Fitting a minibinder to a polar site on a metallophosphoesterase

A protein surface rich in charged and polar groups is already well served by water, so a binder has to make up for the hydrogen bonds it displaces. That is the problem at this site on a metallophosphoesterase family protein from Adlercreutzia, where arginines, aspartates, asparagines and histidines lie mostly on loops.

The target sequence is: MAQKRIGVISDTHGPLPAEAFDLFNGEWSAERLAEAAVKRYEVTYDAEGRATLRDVWPESAPDVRACDLILHAGDIGVQSALDELGAICRTVAVLGNNDRAAFWDSDGGVGDLRSLTFDGIDIAMMHIPTDLRIALHGRPPTVVAAVKEMPQLAVHGHTHVPEVRLDGDTVVLCPGSPTRSRSGSGHNAALVDIEDGRVADVYIIRLP

The starting design, a helical minibinder of 72 residues, is: GLSLLERLKKIVKQDTDSFIYNLNHSQEKLTVDEFKELYREVKKTGNKEALKEVMYVFDDKFMDEYEEFMSQ

All structures and binding effects described here come from computational prediction, with none measured in the lab. A script makes each candidate by replacing binder residues in the parent sequence, meaning the best design so far. The binder faces the target with helices 2 and 4.

What happens when N24R, E49Q, E53L and K61Q alter both helices? Binder N24 hydrogen bonds to target N97, while binder E49, E53 and K61 make polar contacts with target R133, H158 and N98, respectively. The candidate is predicted to impair binding severely. It has no reliable bound position, possibly because so much polar pairing changes at once.

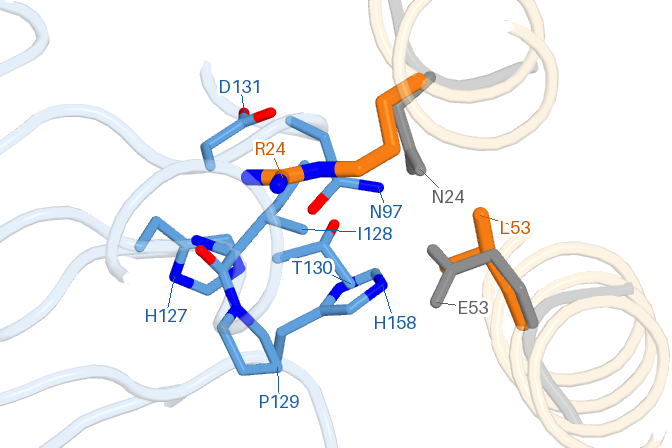
N24R and E53L are overlaid on the parent's pose near target N97, I128 and H158, with old side chains gray, new ones orange and target residues blue. These views use one predicted model apiece and draw its polar contacts as dashes; a bond that most other predictions lack is treated as absent in the text.

How does helix 2 respond to D17I, S18N, I20F and Y21F? Binder D17 forms a salt bridge with target R133, binder S18 grazes target T142, and binder I20 and Y21 rest against target T130 and V144. The set is predicted to be harmful, and the binder's placement becomes uncertain. Losing the acid beside target R133 is one plausible cause.

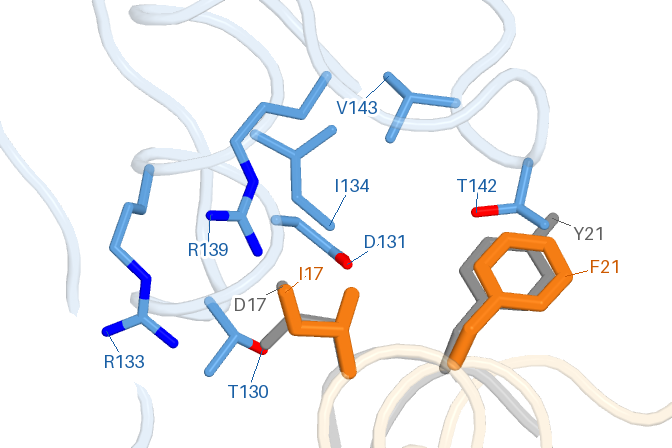
D17I and Y21F are shown with target T130, R133, I134 and V143.

What about I20F, K36I, K43E and K61Q? Binder I20 leans on target T130 and binder K61 hydrogen bonds to target N98, while the helix 3 lysines make no lasting contact. These replacements are predicted to impair binding. The phenylalanine still meets target T130, but the glutamine only brushes target N98. That weakened contact may matter, as may the bulkier ring or the changes in helix 3.

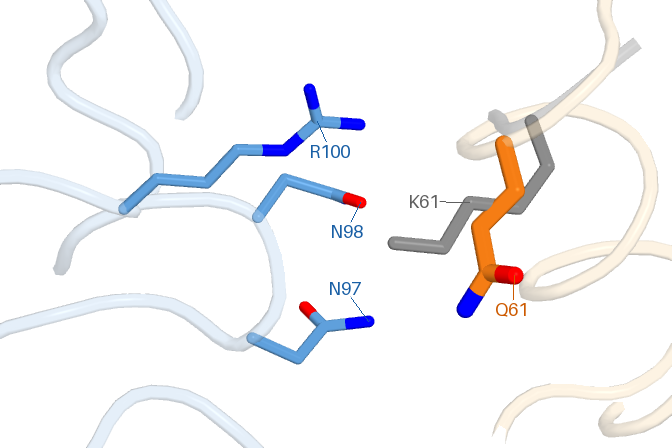
K61Q is shown beside target N97, N98 and R100.

What do Y56F and D60E do on helix 4? Binder Y56 lies against target H158, T159 and R182. Binder D60 hydrogen bonds to target N98 and pairs with target R182, close to the like charge of target D75. The pair is predicted to be very harmful, leaving no dependable pose. The tyrosine hydroxyl may be needed, or the longer acid may fit poorly near target D75.

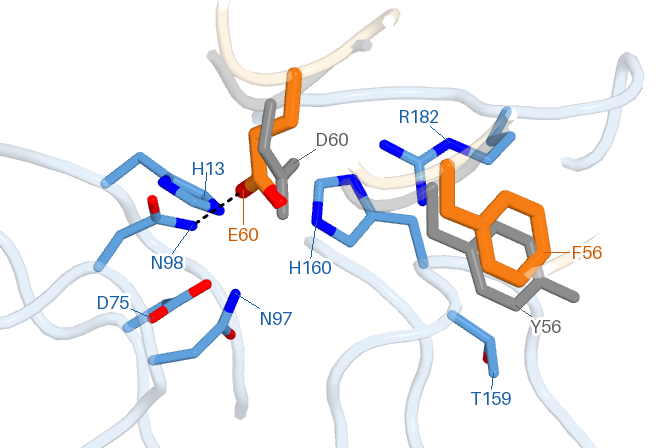
D60E and Y56F appear with target D75, N98, T159 and R182.

Where do S18E and D59L lead? Binder S18 scarcely reaches target T142, whereas binder D59 forms a salt bridge with target R182. Binding is predicted to be greatly impaired, and no convincing complex emerges. Leucine cannot pair with arginine's charge, a likely explanation, although the added glutamate could contribute.

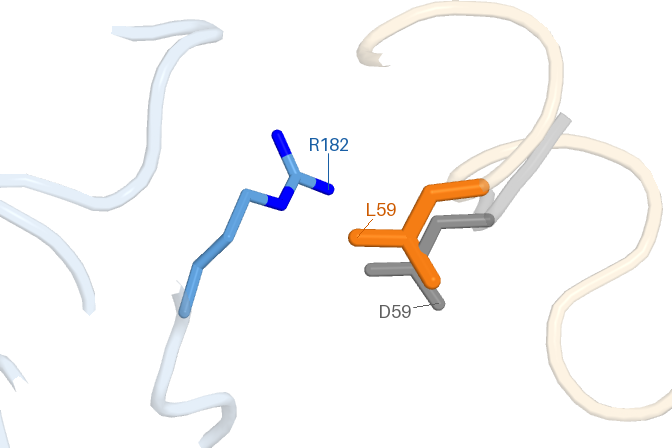
D59L is shown next to target R182.

What follows from D60G and K61M? Both original residues hydrogen bond to target N98, and the aspartate also pairs with target R182, but they sit near like charges on target D75 and R100. The candidate is predicted to be harmful. The new residues only skim the target, although binder Y21 gains contact with target V143. The lost polar bonds seem to outweigh any relief from repulsion, and glycine may also loosen the helix.

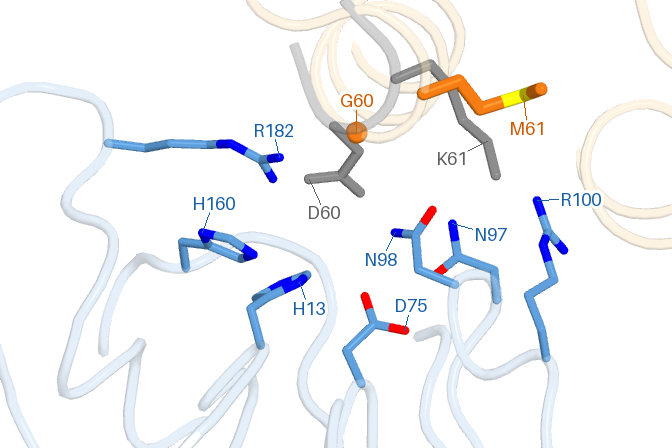
D60G and K61M appear among target D75, N98, R100 and R182.

How do Y21F and E49M compare with the parent sequence? Binder Y21 rests on target V144, and binder E49 forms a salt bridge with target R133. The replacements are predicted to be harmless but bring no gain, so they are not kept. The phenylalanine lightly touches target D131, T142 and V143, and the methionine grazes target T130. The salt bridge appears dispensable, perhaps because binder D17 can serve the same arginine.

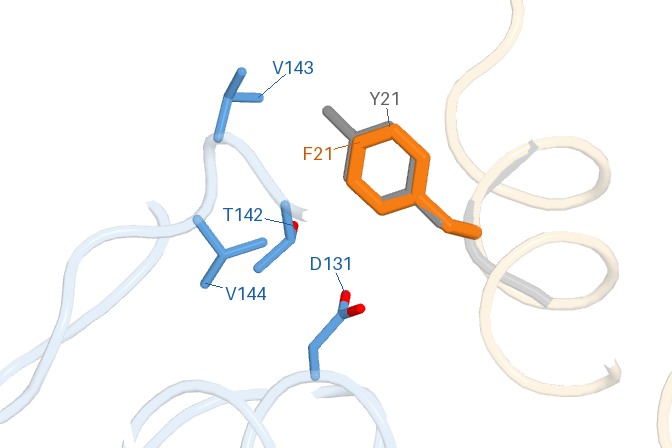
Y21F is shown with target D131, T142, V143 and V144.

What if helix 4 takes E53P, Y56M, D59G and D60G together? Between them, the original residues engage target N98, H158, T159 and R182. This is predicted to impair binding heavily, with no trustworthy placement of the binder. Proline and glycine both tend to destabilize helices, so the candidate may lose its local shape along with its contacting side chains.

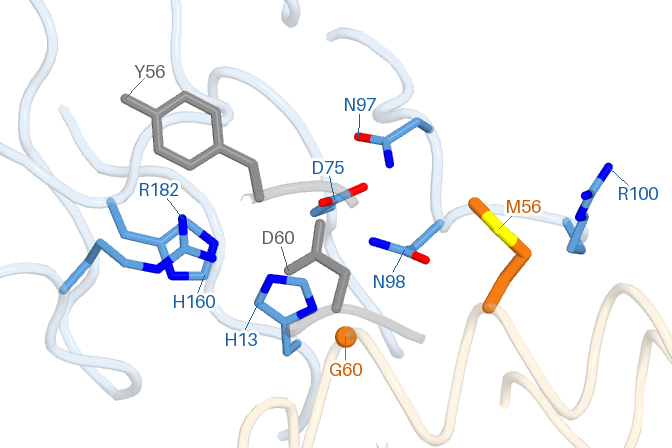
D60G and Y56M appear near target D75, N98, H160 and R182.

How does histidine fare in N24H and E53H? Binder N24 hydrogen bonds to target N97 and nestles against target I128, while binder E53 hydrogen bonds to target H158. The pair is predicted to be strongly harmful, and the bound arrangement is unresolved. Histidine can form hydrogen bonds too, but its ring may not match the geometry at one or both positions.

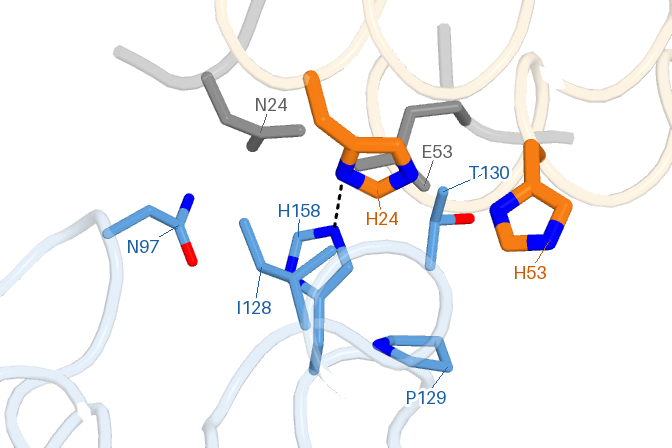
N24H and E53H are shown with target N97, I128 and H158.

What comes of H25R and Q27H on helix 2? Binder H25 hydrogen bonds to target D131, and binder Q27 has no steady partner. The candidate is predicted to improve binding and becomes the parent sequence. The arginine forms a salt bridge with target D131, and the new histidine hydrogen bonds to the backbone of target N97. Binder E28 also gains a salt bridge with target R100, while binder K61 loses its bond to target N98. Better polar pairing along helix 2 probably explains the gain, though neither replacement is tested alone.

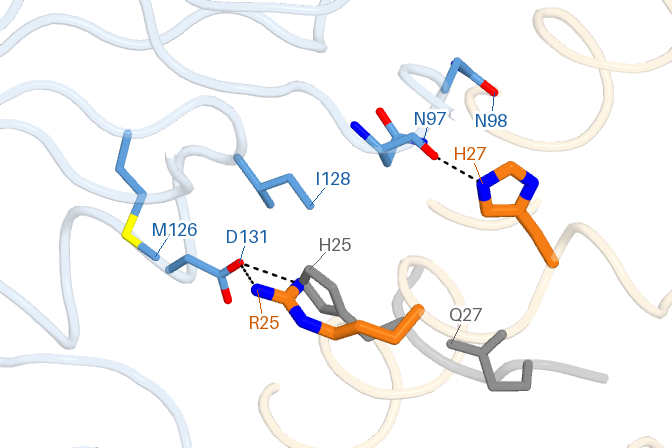
H25R and Q27H appear beside target N97, I128 and D131.

How does this parent respond to R25A, E49F, E53A and D60E? Binder R25 pairs with target D131, binder E49 now only grazes target T130 and R133, and binder E53 and D60 bond to target H158, N98 and R182 between them. Severely impaired binding is predicted, without a reliable pose. Alanine removes polar groups that had partners, and the longer acid at binder position 60 is again a suspect.

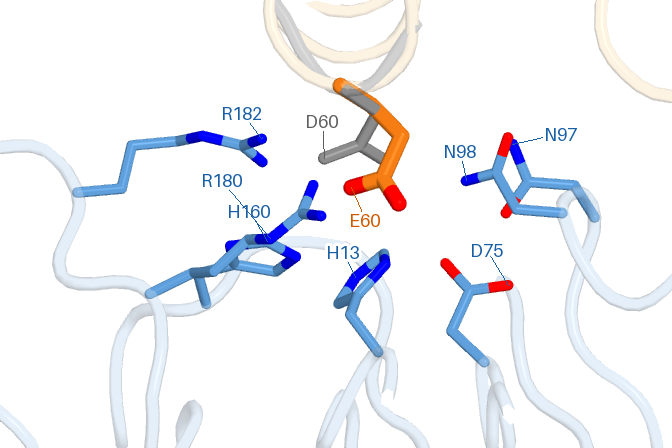
D60E is overlaid on the parent's pose near target D75, N98 and R182.

What is the effect of E53D with M63P? Binder E53 touches and hydrogen bonds to target H158, while binder M63, in helix 5, has no stable contact. The pair is predicted to be helpful, and both are carried forward. Aspartate keeps the same interactions and proline adds none, so the contacts do not explain the gain.

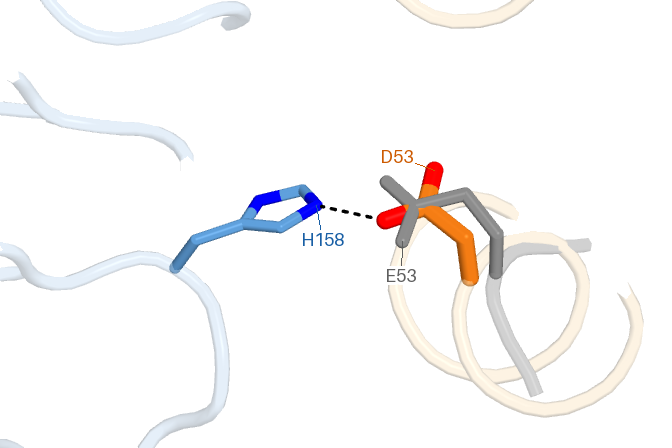
E53D is shown beside target H158.

What about N24L, E28D, D53A and D59G? The original residues make polar contacts with target N97, R100, H158 and R182, respectively. The candidate is predicted to be very harmful, and the binder cannot be placed with confidence. Stripping polar groups from both helices is the likely cause, though no single replacement can be blamed.

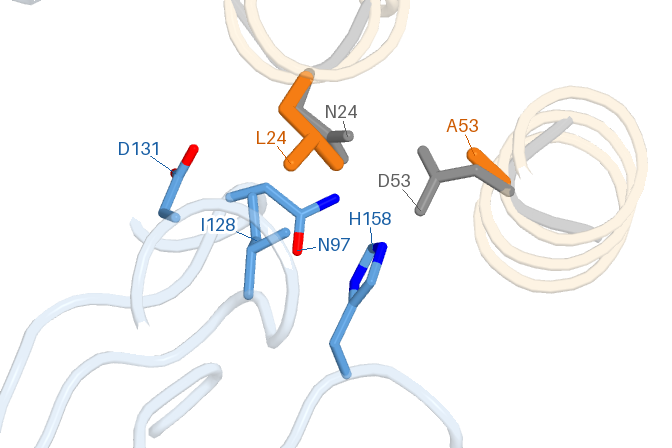
N24L and D53A are overlaid on the parent's pose with target N97, I128, D131 and H158.

Do R7Q and S71K make a difference? These positions lie in helices 1 and 5, with no steady target contact. The replacements are predicted to leave binding about the same and are not kept. Neither new residue engages the target, which probably accounts for the result.

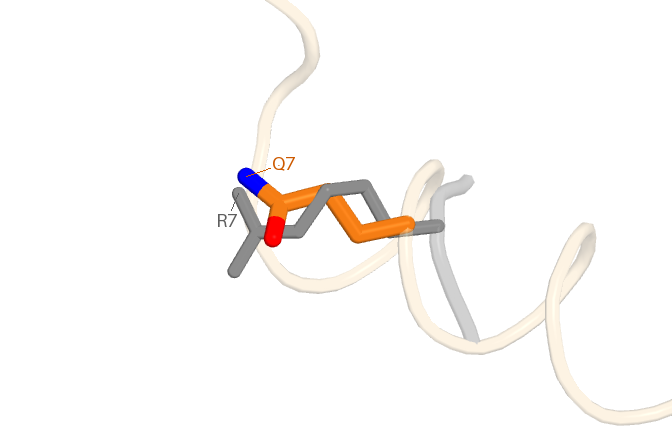
R7Q is shown with no target residue close enough to draw.

What happens with D17E, S26N, E34D and F62A? Binder D17 pairs with target R133 and rests against target I134, while the others, in helix 2, helix 3 and a loop, have no regular partner. The set is predicted to improve binding and is kept. The glutamate retains those contacts, meets target T130 and adds a salt bridge with target R139. The other new residues remain unengaged, but binder E49 gains a hydrogen bond to target T130, and binder D59 settles against target R182. Glutamate's longer reach is a plausible explanation, though it is not isolated.

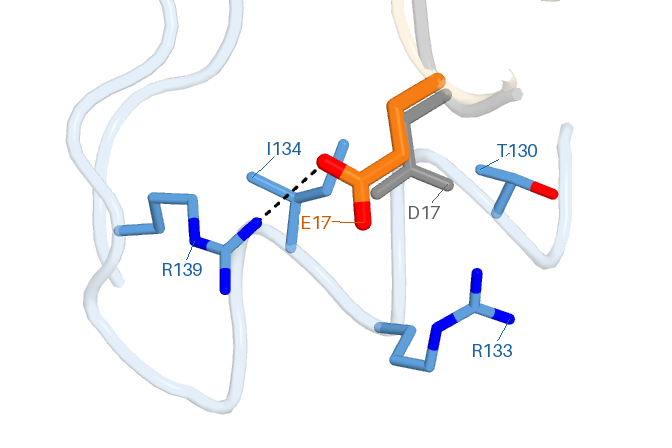
D17E appears with target T130, R133, I134 and R139.

That candidate is the best overall, and is predicted to improve binding greatly over the start. It carries D17E, H25R, S26N, Q27H, E34D, E53D, F62A and M63P.

Its sequence is: GLSLLERLKKIVKQDTESFIYNLNRNHEKLTVDDFKELYREVKKTGNKEALKDVMYVFDDKAPDEYEEFMSQ

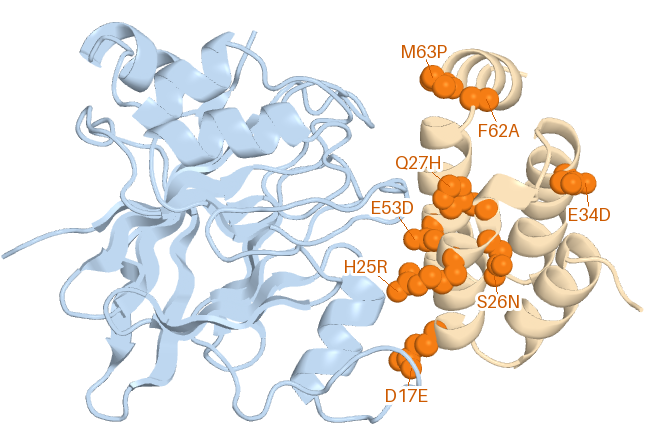
The final complex shows the target in pale blue and the binder in pale orange, with side chains that differ from the start as orange spheres.

For this target, the predictions favor acids facing its arginines: binder E17 at target R133 and R139, binder E28 at target R100, and binder D59 and D60 at target R182. They also favor well-placed hydrogen bonds, from binder N24 and H27 to target N97, from binder D60 to target N98, and from an acid at binder position 53 to target H158. Binder I20, Y21 and Y56 supply nonpolar and aromatic surface against target T130, V143 and the region around target H158, respectively. Binder R25 arrives in a helpful pair, but its salt bridge is not among the final contacts, and binder positions 21 and 49 tolerate some change.

The predictions disfavor sets that trade the polar residues at binder positions 24, 53, 59 and 60 for nonpolar ones, or that put glycine or proline in the contacting face of helix 4. Because replacements always come in groups, the lesson for any one position is an inference. Even the conservative pair Y56F and D60E is predicted to be very harmful, which suggests that this site needs the length and shape of each polar side chain to match, as well as its charge.